Binder swaps against ribosomal protein uL6

An arginine on one of the target's helices is the most distinctive residue of this site, a long, charged side chain right beside a patch of leucines. The target is large ribosomal subunit protein uL6 from the Parcubacteria group, and the binder is a 66-residue minibinder. All structures and binding changes described here are computed predictions, not experimental observations.

Target sequence: MSRIGKQPVIIPPDVDVEIKETFVIVKGTKGEISVAIPKLVKITKQDNAITVQVENPENHLERSLWGTIQRLLGNAITGVTNGFTKKLLISGVGYRAQMKDKTLVLEVGFTHPLEFAPQEGVTVTVEGTNIILVSGIDKQRVGALASRIRAAKKPEPYKGKGIAYEGEKIQRKAGKQAAGATK

Starting binder: GKEKFKKRKEELIEYYKKSSKNYYAIKETIEALFEFFEEMMEEGEDVSEEEAINFIKKVFDKKNLQ

Here is the predicted structure of the unmutated complex.
């Protein structure tokens, strides 16, 4: 057994963990998440911690499996206690977002508005006309929906119009290079 | 390359799609493993696309789907 396989995942007092044969169920104040447990992985629960072990810790593929499962369990615990949120910003004159009931409606320069129907386990809200918040207990679902929304109108390289993650650096294409000292 | 590996990921996930009520959890674990293997290959680790696929098939056989 490697030192890596012995690092525990801490279970907070408001989280209940049920270990099944091929899944681990993580329950918290915000809901529950299942994590699939593949072969070669052994999960044990002792006191307030989960230990993840692999059969051959010297094998780099199994070390990757260990790291993946530990990360997913940690994400599940964070998700069911605090949740995950992605913030998207709309830039551009005339571009806006709004909620129509539970459907996200984007006006981003196309002939018809784009609509994103409600998705189970993920909540979308809009602040003002240009801030989109994607929230939920499942990090991958939140990330996937946020990615789909951003992909609907990626920031264009000249004026930066479009949908971007908060803090995303937009690669801008200069109309004329400043180093273009010509003769 | 990268596009072929992504396509093989989707085929593998589709193979497991009919398995159980926990399909989504299996999909998420497979996707996370693919991300790890992509990072290993980009960093120059000695892991081929075929090794990664075969490893995932080994650890997610049909018994995990019942």
């Amino acid at each position: 057994m490697s030192r890596i396989g012995k690092q525990p995942v801490i279970i907070p007092p408001d989280v209940d963990v049920e270990i099944k044969e091929t899944f681990v169920i993580v329950k918290g104040t915000k809901g529950e998440i299942s994590v699939a447990i593949p072969k070669l992985v052994k999960i044990t629960k002792q006191d307030n911690a989960i230990t993840v072990q692999v059969e051959n810790p010297e094998n780099h593929l199994e070390r990757s499996l260990w790291g993946t499962i530990q990360r997913l369990l940690g994400n599940a615990i964070t998700g069911v206690t605090n949740g995950f949120t992605k913030k998207l910003l709309i830039s551009g004159v005339g571009y806006r977002a709004q909620m129509k009931d539970k459907t996200l409606v984007l006006e981003v320069g196309f002939t018809h508005p784009l609509e994103f129907a409600p998705q189970e386990g993920v909540t979308v809200t809009v602040e003002g006309t240009n801030i989109i918040l994607v929230s939920g207990i499942d990090k991958q679902r939140v990330g996937a929906l946020a990615s789909r929304i951003r992909a609907a109108k990626k920031p264009e390289p000249y004026k930066g119009k479009g949908i971007a993650y908060e803090g995303e650096k937009i690669q801008r294409k200069a109309g004329k290079q400043a180093a273009g000292a010509t003769k | 390359g990268k596009e072929k590996f992504k396509k093989r990921k989707e085929e593998l996930i589709e193979y497991y799609k009919k398995s159980s009520k926990n399909y989504y959890a299996i999909k998420e674990t497979i996707e996370a493993l693919f991300e790890f293997f992509e990072e290993m290959m980009e960093e120059g680790e000695d892991v081929s696309e075929e090794e990664a696929i075969n490893f995932i098939k080994k650890v997610f056989d049909k018994k995990n789907l019942q």

In the starting model, the binder's second helix ran past that arginine, target Arg71, and over target Leu65, Thr68 and Leu72. Its third helix and tail lay against the target loop from Pro38 to Leu40. Every swap is in the binder, and each mutant was built from and compared with the reference, meaning the best design up to that point.

1. p.Ala25Ile enlarged a second-helix residue that rested on target Ser34. The swap was predicted to diminish binding, and the starting design remained the reference. No reliable pose emerged, so it is only a guess that the branched side chain fitted poorly in this setting.

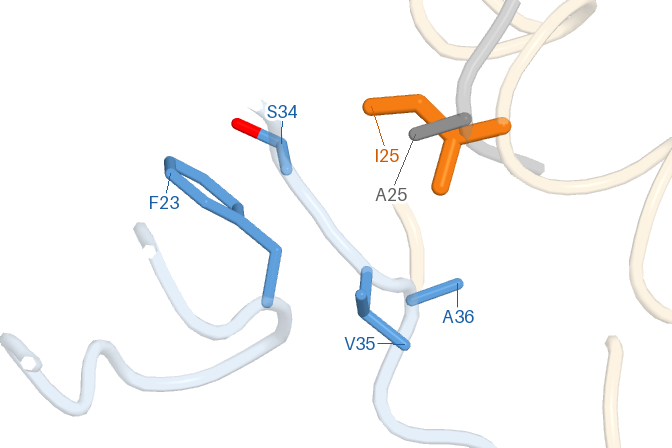
p.Ala25Ile near target Phe23, Ser34 and Ala36, with the old side chain gray, the new one orange and target residues blue. Each close-up shows one of several predicted models, with close polar atoms joined by dashes; the discussion ignores those that don't recur across predictions.

2. p.Asn64Phe replaced a tail asparagine that lay against target Lys39. This was predicted to boost binding and became the reference. The ring settled on target Thr22, Phe23 and Pro38, while binder Lys63 gained a salt bridge to target Glu21. Covering that largely nonpolar patch probably anchored the tail.

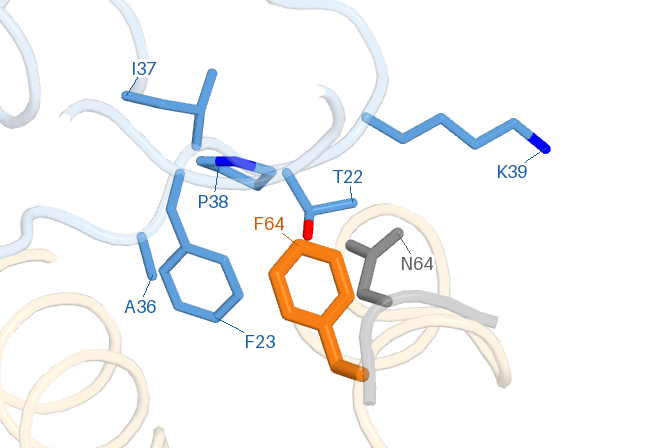
p.Asn64Phe among target Thr22, Phe23, Pro38 and Lys39.

3. p.Ala25Ile + p.Glu28Lys + p.Ala32Glu altered one face of the second helix. Ala25 now touched target Phe23 and Ser34, Glu28 lay on target Gln140 near the like-charged Asp138, and Ala32 met target Leu72. Together the swaps were predicted to stabilize the complex, and all were carried forward. Lys28 formed a salt bridge to target Asp138, Glu32 formed one to target Arg71, and Ile25 extended to target Ala36. Better charge matching is a plausible explanation, though no swap was tested alone on this background. Notably, the isoleucine from mutant 1 was accommodated here.

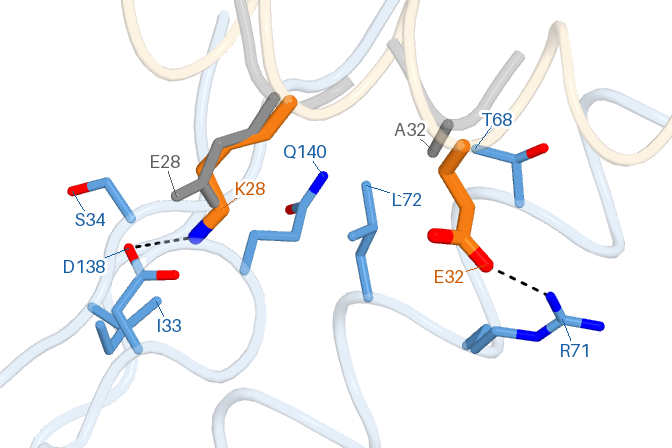
p.Glu28Lys and p.Ala32Glu with target Arg71, Leu72, Asp138 and Gln140.

4. p.Phe36Asp + p.Glu49Lys + p.Lys63Pro came next. Phe36 covered target Ser64, Gly67, Thr68 and Arg71, Glu49 had no lasting target contact, and Lys63 paired with target Glu21. Predicted binding hardly moved, so the reference was kept. Asp36 hydrogen-bonded to target Ser64 and Thr68 and paired with Arg71, Lys49 stayed clear, and Pro63 grazed target Thr22. The new polar bonds may have offset the lost packing.

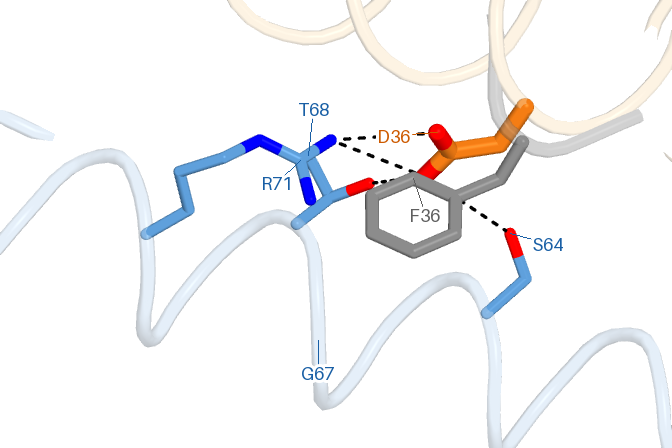
p.Phe36Asp beside target Ser64, Gly67, Thr68 and Arg71.

5. p.Thr29Tyr put a ring in the second helix where threonine had lightly touched target Ala36, Pro38, Thr68, Ile69 and Leu72. It was predicted to diminish binding sharply and was dropped. The tyrosine packed against all of these and hydrogen-bonded to the Ala36 backbone. However, binder Ile25 left target Phe23 and Ser34, and binder Val59 lost its backbone hydrogen bond to target Lys39. The ring seems to have made room for itself at the expense of other contacts.

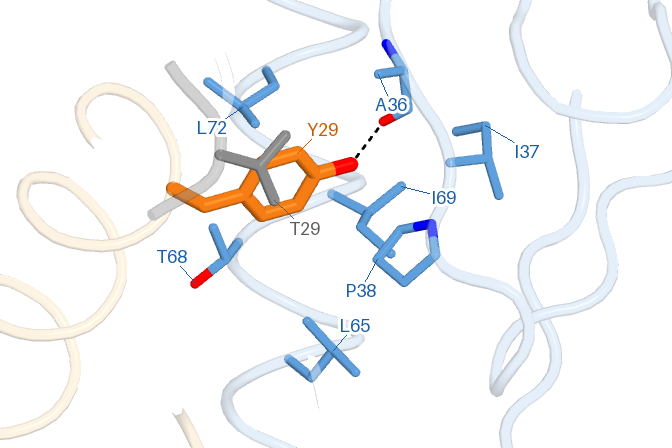
p.Thr29Tyr surrounded by target Ala36, Pro38, Leu65, Thr68, Ile69 and Leu72.

6. In p.Asn22Ser + p.Tyr24Ser + p.Glu32Tyr, the outgoing loop residue Asn22 had only brushed target Thr22. Tyr24 had packed against and hydrogen-bonded to target Asp138 and Arg141, and Glu32 had paired with target Arg71. The combination was predicted to destabilize the complex and was not kept. Neither serine held a target contact, and Tyr32 retained packing but could not form the salt bridge. Binder Lys28 and Glu31 also lost hydrogen bonds to target Gln140. These polar losses probably mattered, but their shares cannot be separated.

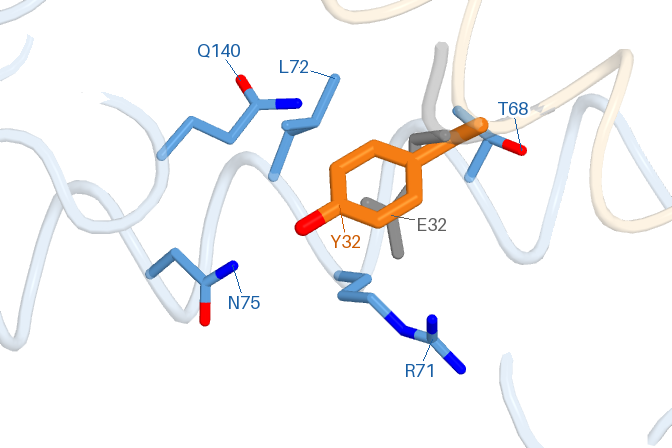
p.Glu32Tyr next to target Thr68, Arg71, Leu72 and Gln140.

7. p.Lys62Glu reversed the charge of a tail residue with no persistent target contact. It was predicted to leave binding essentially unchanged, and the reference stood. The glutamate found no partner either, which likely explains the indifference.

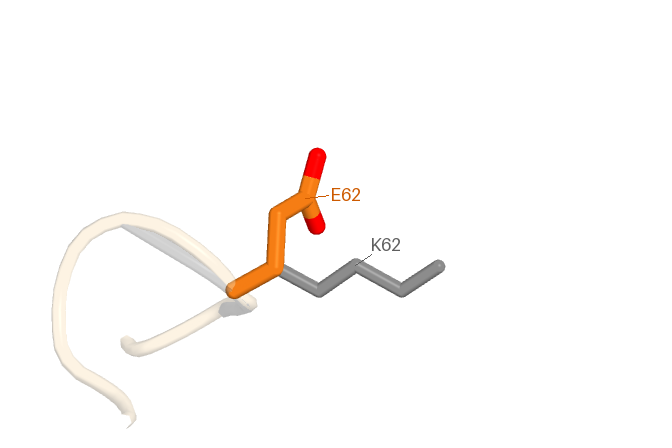
p.Lys62Glu, with no target residue near enough to draw.

8. p.Tyr24Asp + p.Glu32Gln + p.Phe64Leu replaced the tyrosine on target Asp138 and Arg141, the glutamate on target Arg71, and the ring on target Thr22 and Pro38. A large drop in binding was predicted, and the mutant was discarded. Asp24 made no stable contact, Gln32 merely skimmed target Leu72 and Gln140, and Leu64 hardly reached target Thr22. Loosening separate anchors at once probably compounded the damage.

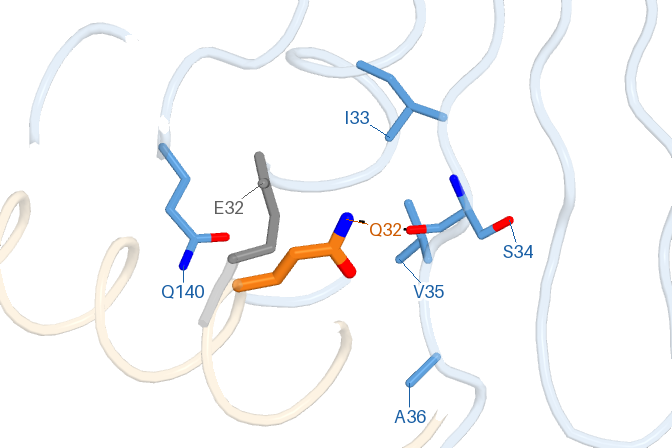
p.Glu32Gln near target Ser34, Ala36 and Gln140, with the old binder laid onto the new pose.

9. p.Glu31Ser + p.Phe55Tyr + p.Val59His involved the second and third helices. Glu31 had hydrogen-bonded to target Gln140, Phe55 had rested on target Leu61, Glu62 and Leu65, and Val59 had nestled among target Pro38, Lys39, Leu40 and Leu65. The set was predicted to destabilize the complex severely and was rejected. With no trustworthy pose, I can only suggest that larger, more polar groups at 55 and 59 suited this leucine-rich surface badly.

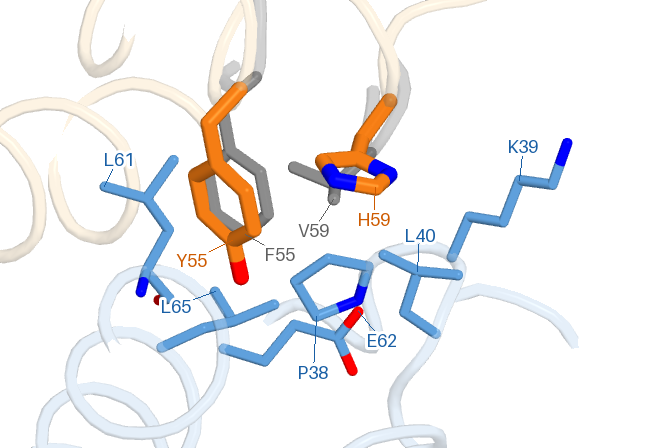
p.Phe55Tyr and p.Val59His near target Pro38, Leu40, Leu61 and Leu65, with the mutant laid onto the earlier design's pose.

10. p.Lys63Pro, now alone, replaced the tail lysine paired with target Glu21. No appreciable change in binding was predicted, and Lys63 stayed. Proline gave up the salt bridge and only grazed target Thr22, suggesting that this peripheral ion pair contributed little.

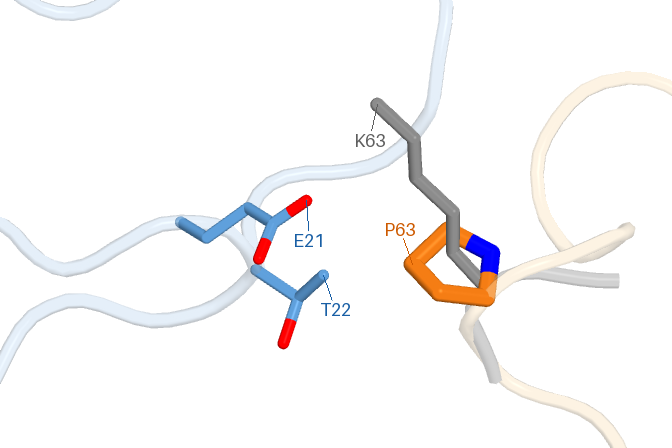
p.Lys63Pro beside target Glu21 and Thr22.

11. p.Phe64Met exchanged the ring on target Thr22 and Pro38 for a flexible hydrophobic chain. This swap was predicted to diminish binding, so phenylalanine was retained. Methionine kept target Thr22 but missed Pro38, and binder Phe60 came off target Ala36. Hydrophobicity alone was apparently not enough, perhaps because a flat ring sits particularly well against proline.

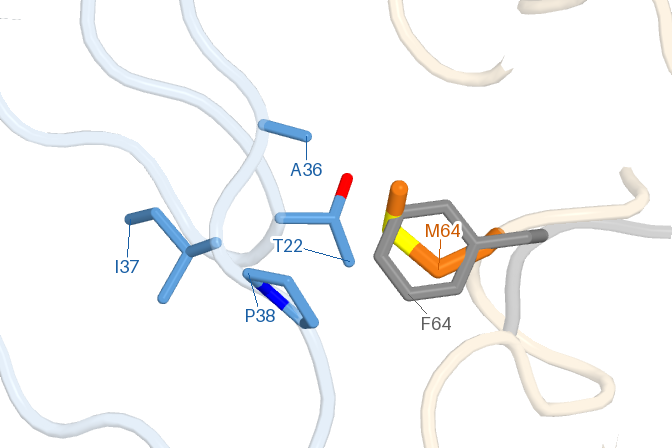
p.Phe64Met near target Thr22, Ala36, Ile37 and Pro38.

12. p.Leu33Ser shortened a second-helix residue lying on target Ser64, Leu65 and Thr68. Predicted binding stayed about level, and the reference was unchanged. Serine scarcely touched target Thr68, while binder Glu39 picked up a salt bridge to target Arg71. Either that compensated, or the leucine mattered less than its contacts implied.

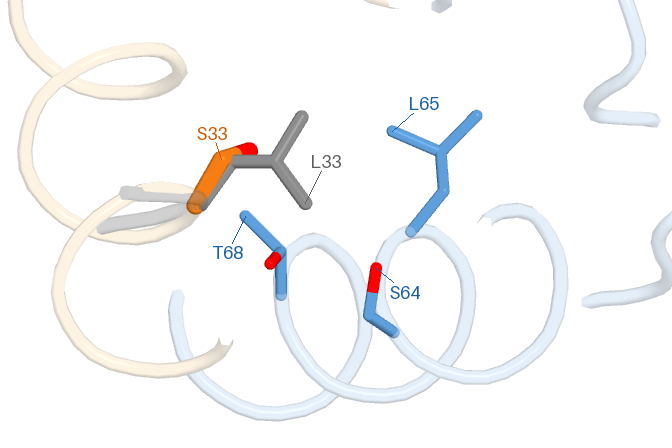
p.Leu33Ser facing target Ser64, Leu65 and Thr68.

13. p.Thr29Val substituted a methyl for the hydroxyl of the threonine loosely enclosed by target Ala36, Pro38, Thr68, Ile69 and Leu72. The complex was predicted to be about as stable as before, and Thr29 remained. Valine packed on target Ile69 and Leu72, although binder Leu33 lost target Thr68. Set beside mutant 5, this suggests that size mattered more here than the hydroxyl.

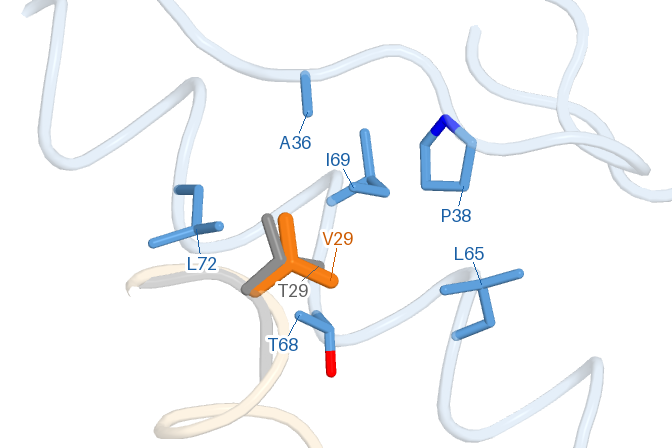
p.Thr29Val among target Ala36, Pro38, Thr68, Ile69 and Leu72.

14. p.Val59Ile added a carbon to the valine tucked against target Pro38, Lys39, Leu40 and Leu65. It was predicted to neither boost nor diminish binding, so it was not adopted. Isoleucine stopped packing on target Lys39 but preserved the backbone hydrogen bond to it and the other contacts, probably because it shares valine's beta-branched shape.

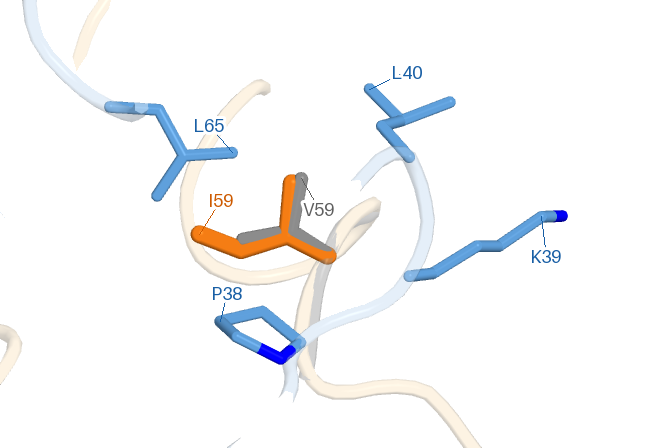
p.Val59Ile against target Pro38, Lys39, Leu40 and Leu65.

15. p.Leu33Thr + p.Phe55Tyr + p.Val59Leu changed residues that all touched target Leu65, with Phe55 also on target Leu61 and Val59 on target Pro38 and Leu40. The mutant was predicted to diminish binding greatly and was set aside. It gave no dependable pose. Since position 33 had tolerated serine, suspicion falls on the other swaps. Tyr55 also appeared in mutant 9, but always alongside a change at 59, so neither can be singled out.

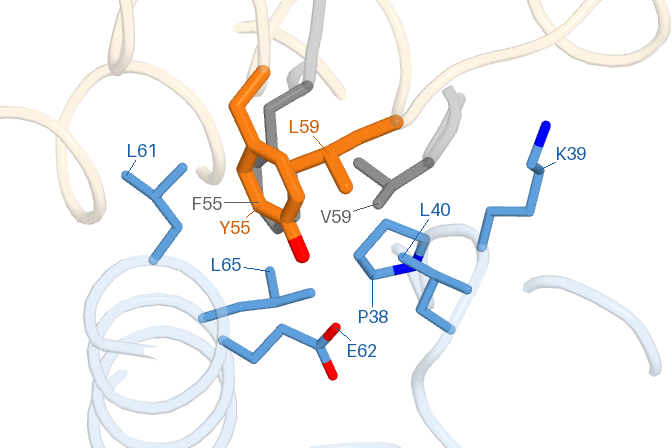
p.Val59Leu and p.Phe55Tyr near target Pro38, Leu40, Leu61 and Leu65.

16. p.Phe36Glu placed an acid where the ring had covered target Ser64, Gly67, Thr68 and Arg71. The predicted effect on binding was negligible, and the reference held. Glutamate touched only target Ser64, with no salt bridge to Arg71, while binder Val47 gained contact with target His60 and Leu61. Taken with mutant 4, this suggests a permissive position needing neither the ring nor an ion pair.

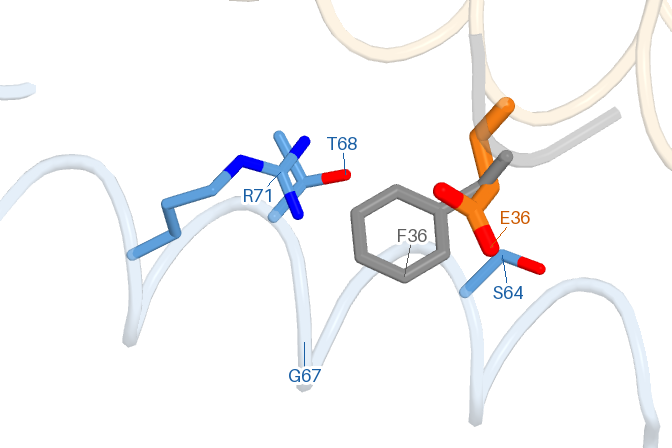
p.Phe36Glu alongside target Ser64, Gly67, Thr68 and Arg71.

17. p.Thr29Lys introduced a long, charged side chain where threonine sat lightly between target Ala36, Pro38, Thr68, Ile69 and Leu72. It was predicted to strongly destabilize the complex and was not carried forward. No convincing pose was found. As with tyrosine, the side chain was probably too large, with the likely added cost of burying a charge.

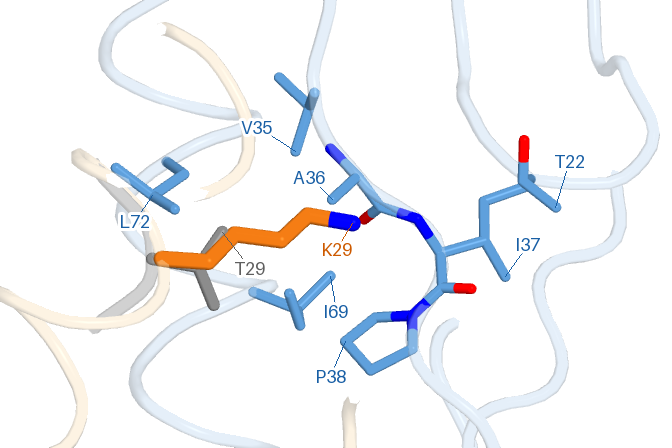
p.Thr29Lys near target Ala36, Pro38, Ile69 and Leu72, with the mutant laid onto the earlier design's pose.

18. p.Ser19Arg changed a first-helix serine that had no regular contact with the target. The swap was predicted to boost binding and became the reference. Arginine made no lasting target contact either, so the interface does not explain the gain. An effect on the binder's own helix is possible but unproven.

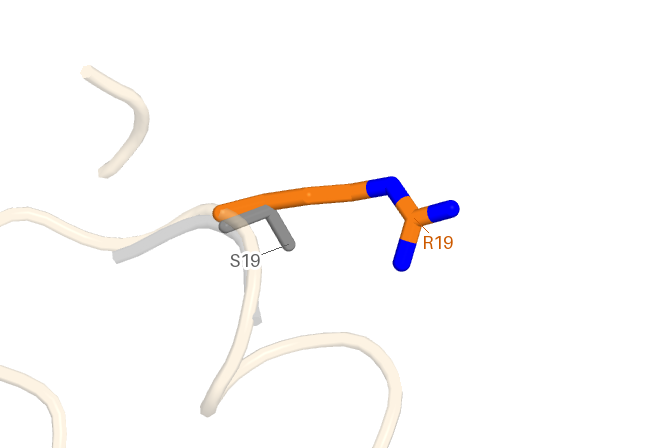
p.Ser19Arg, with no target residue within drawing range.

The best design overall was mutant 18, carrying p.Ser19Arg + p.Ala25Ile + p.Glu28Lys + p.Ala32Glu + p.Asn64Phe. It was predicted to bind far better than the starting design, with a confidently modelled interface.

Final binder: GKEKFKKRKEELIEYYKKRSKNYYIIKKTIEELFEFFEEMMEEGEDVSEEEAINFIKKVFDKKFLQ

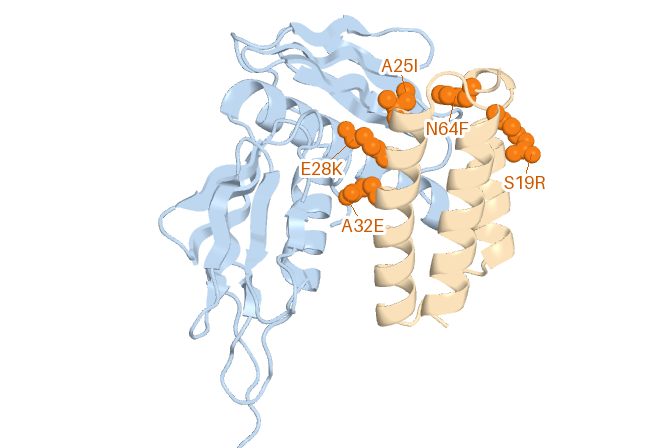
The whole final complex, with the target pale blue, the binder pale orange and side chains that differ from the start as orange spheres.

For this target, the predictions favored a nonpolar center with matched polar groups along its edge. In the binder, that meant Lys28 opposite target Asp138, Glu32 opposite target Arg71, Tyr24 across target Asp138 and Arg141, and Ile25 on the target's strands, although support for these came from combined swaps. The clearest single-position preferences were an aromatic ring at 64, over target Thr22 and Pro38, and a compact threonine or valine at 29. The target's leucine patch was served by Phe55 with valine or isoleucine at 59, whose backbone bonded to target Lys39.

Binder positions 33, 36, 62 and 63 tolerated substantial changes, and arginine at 19 was favored for reasons that remained unclear. The predictions argued against bulky or charged side chains at 29, giving up the ring at 64, replacing Tyr24 and Glu32 together, and pairing tyrosine at 55 with histidine or leucine at 59.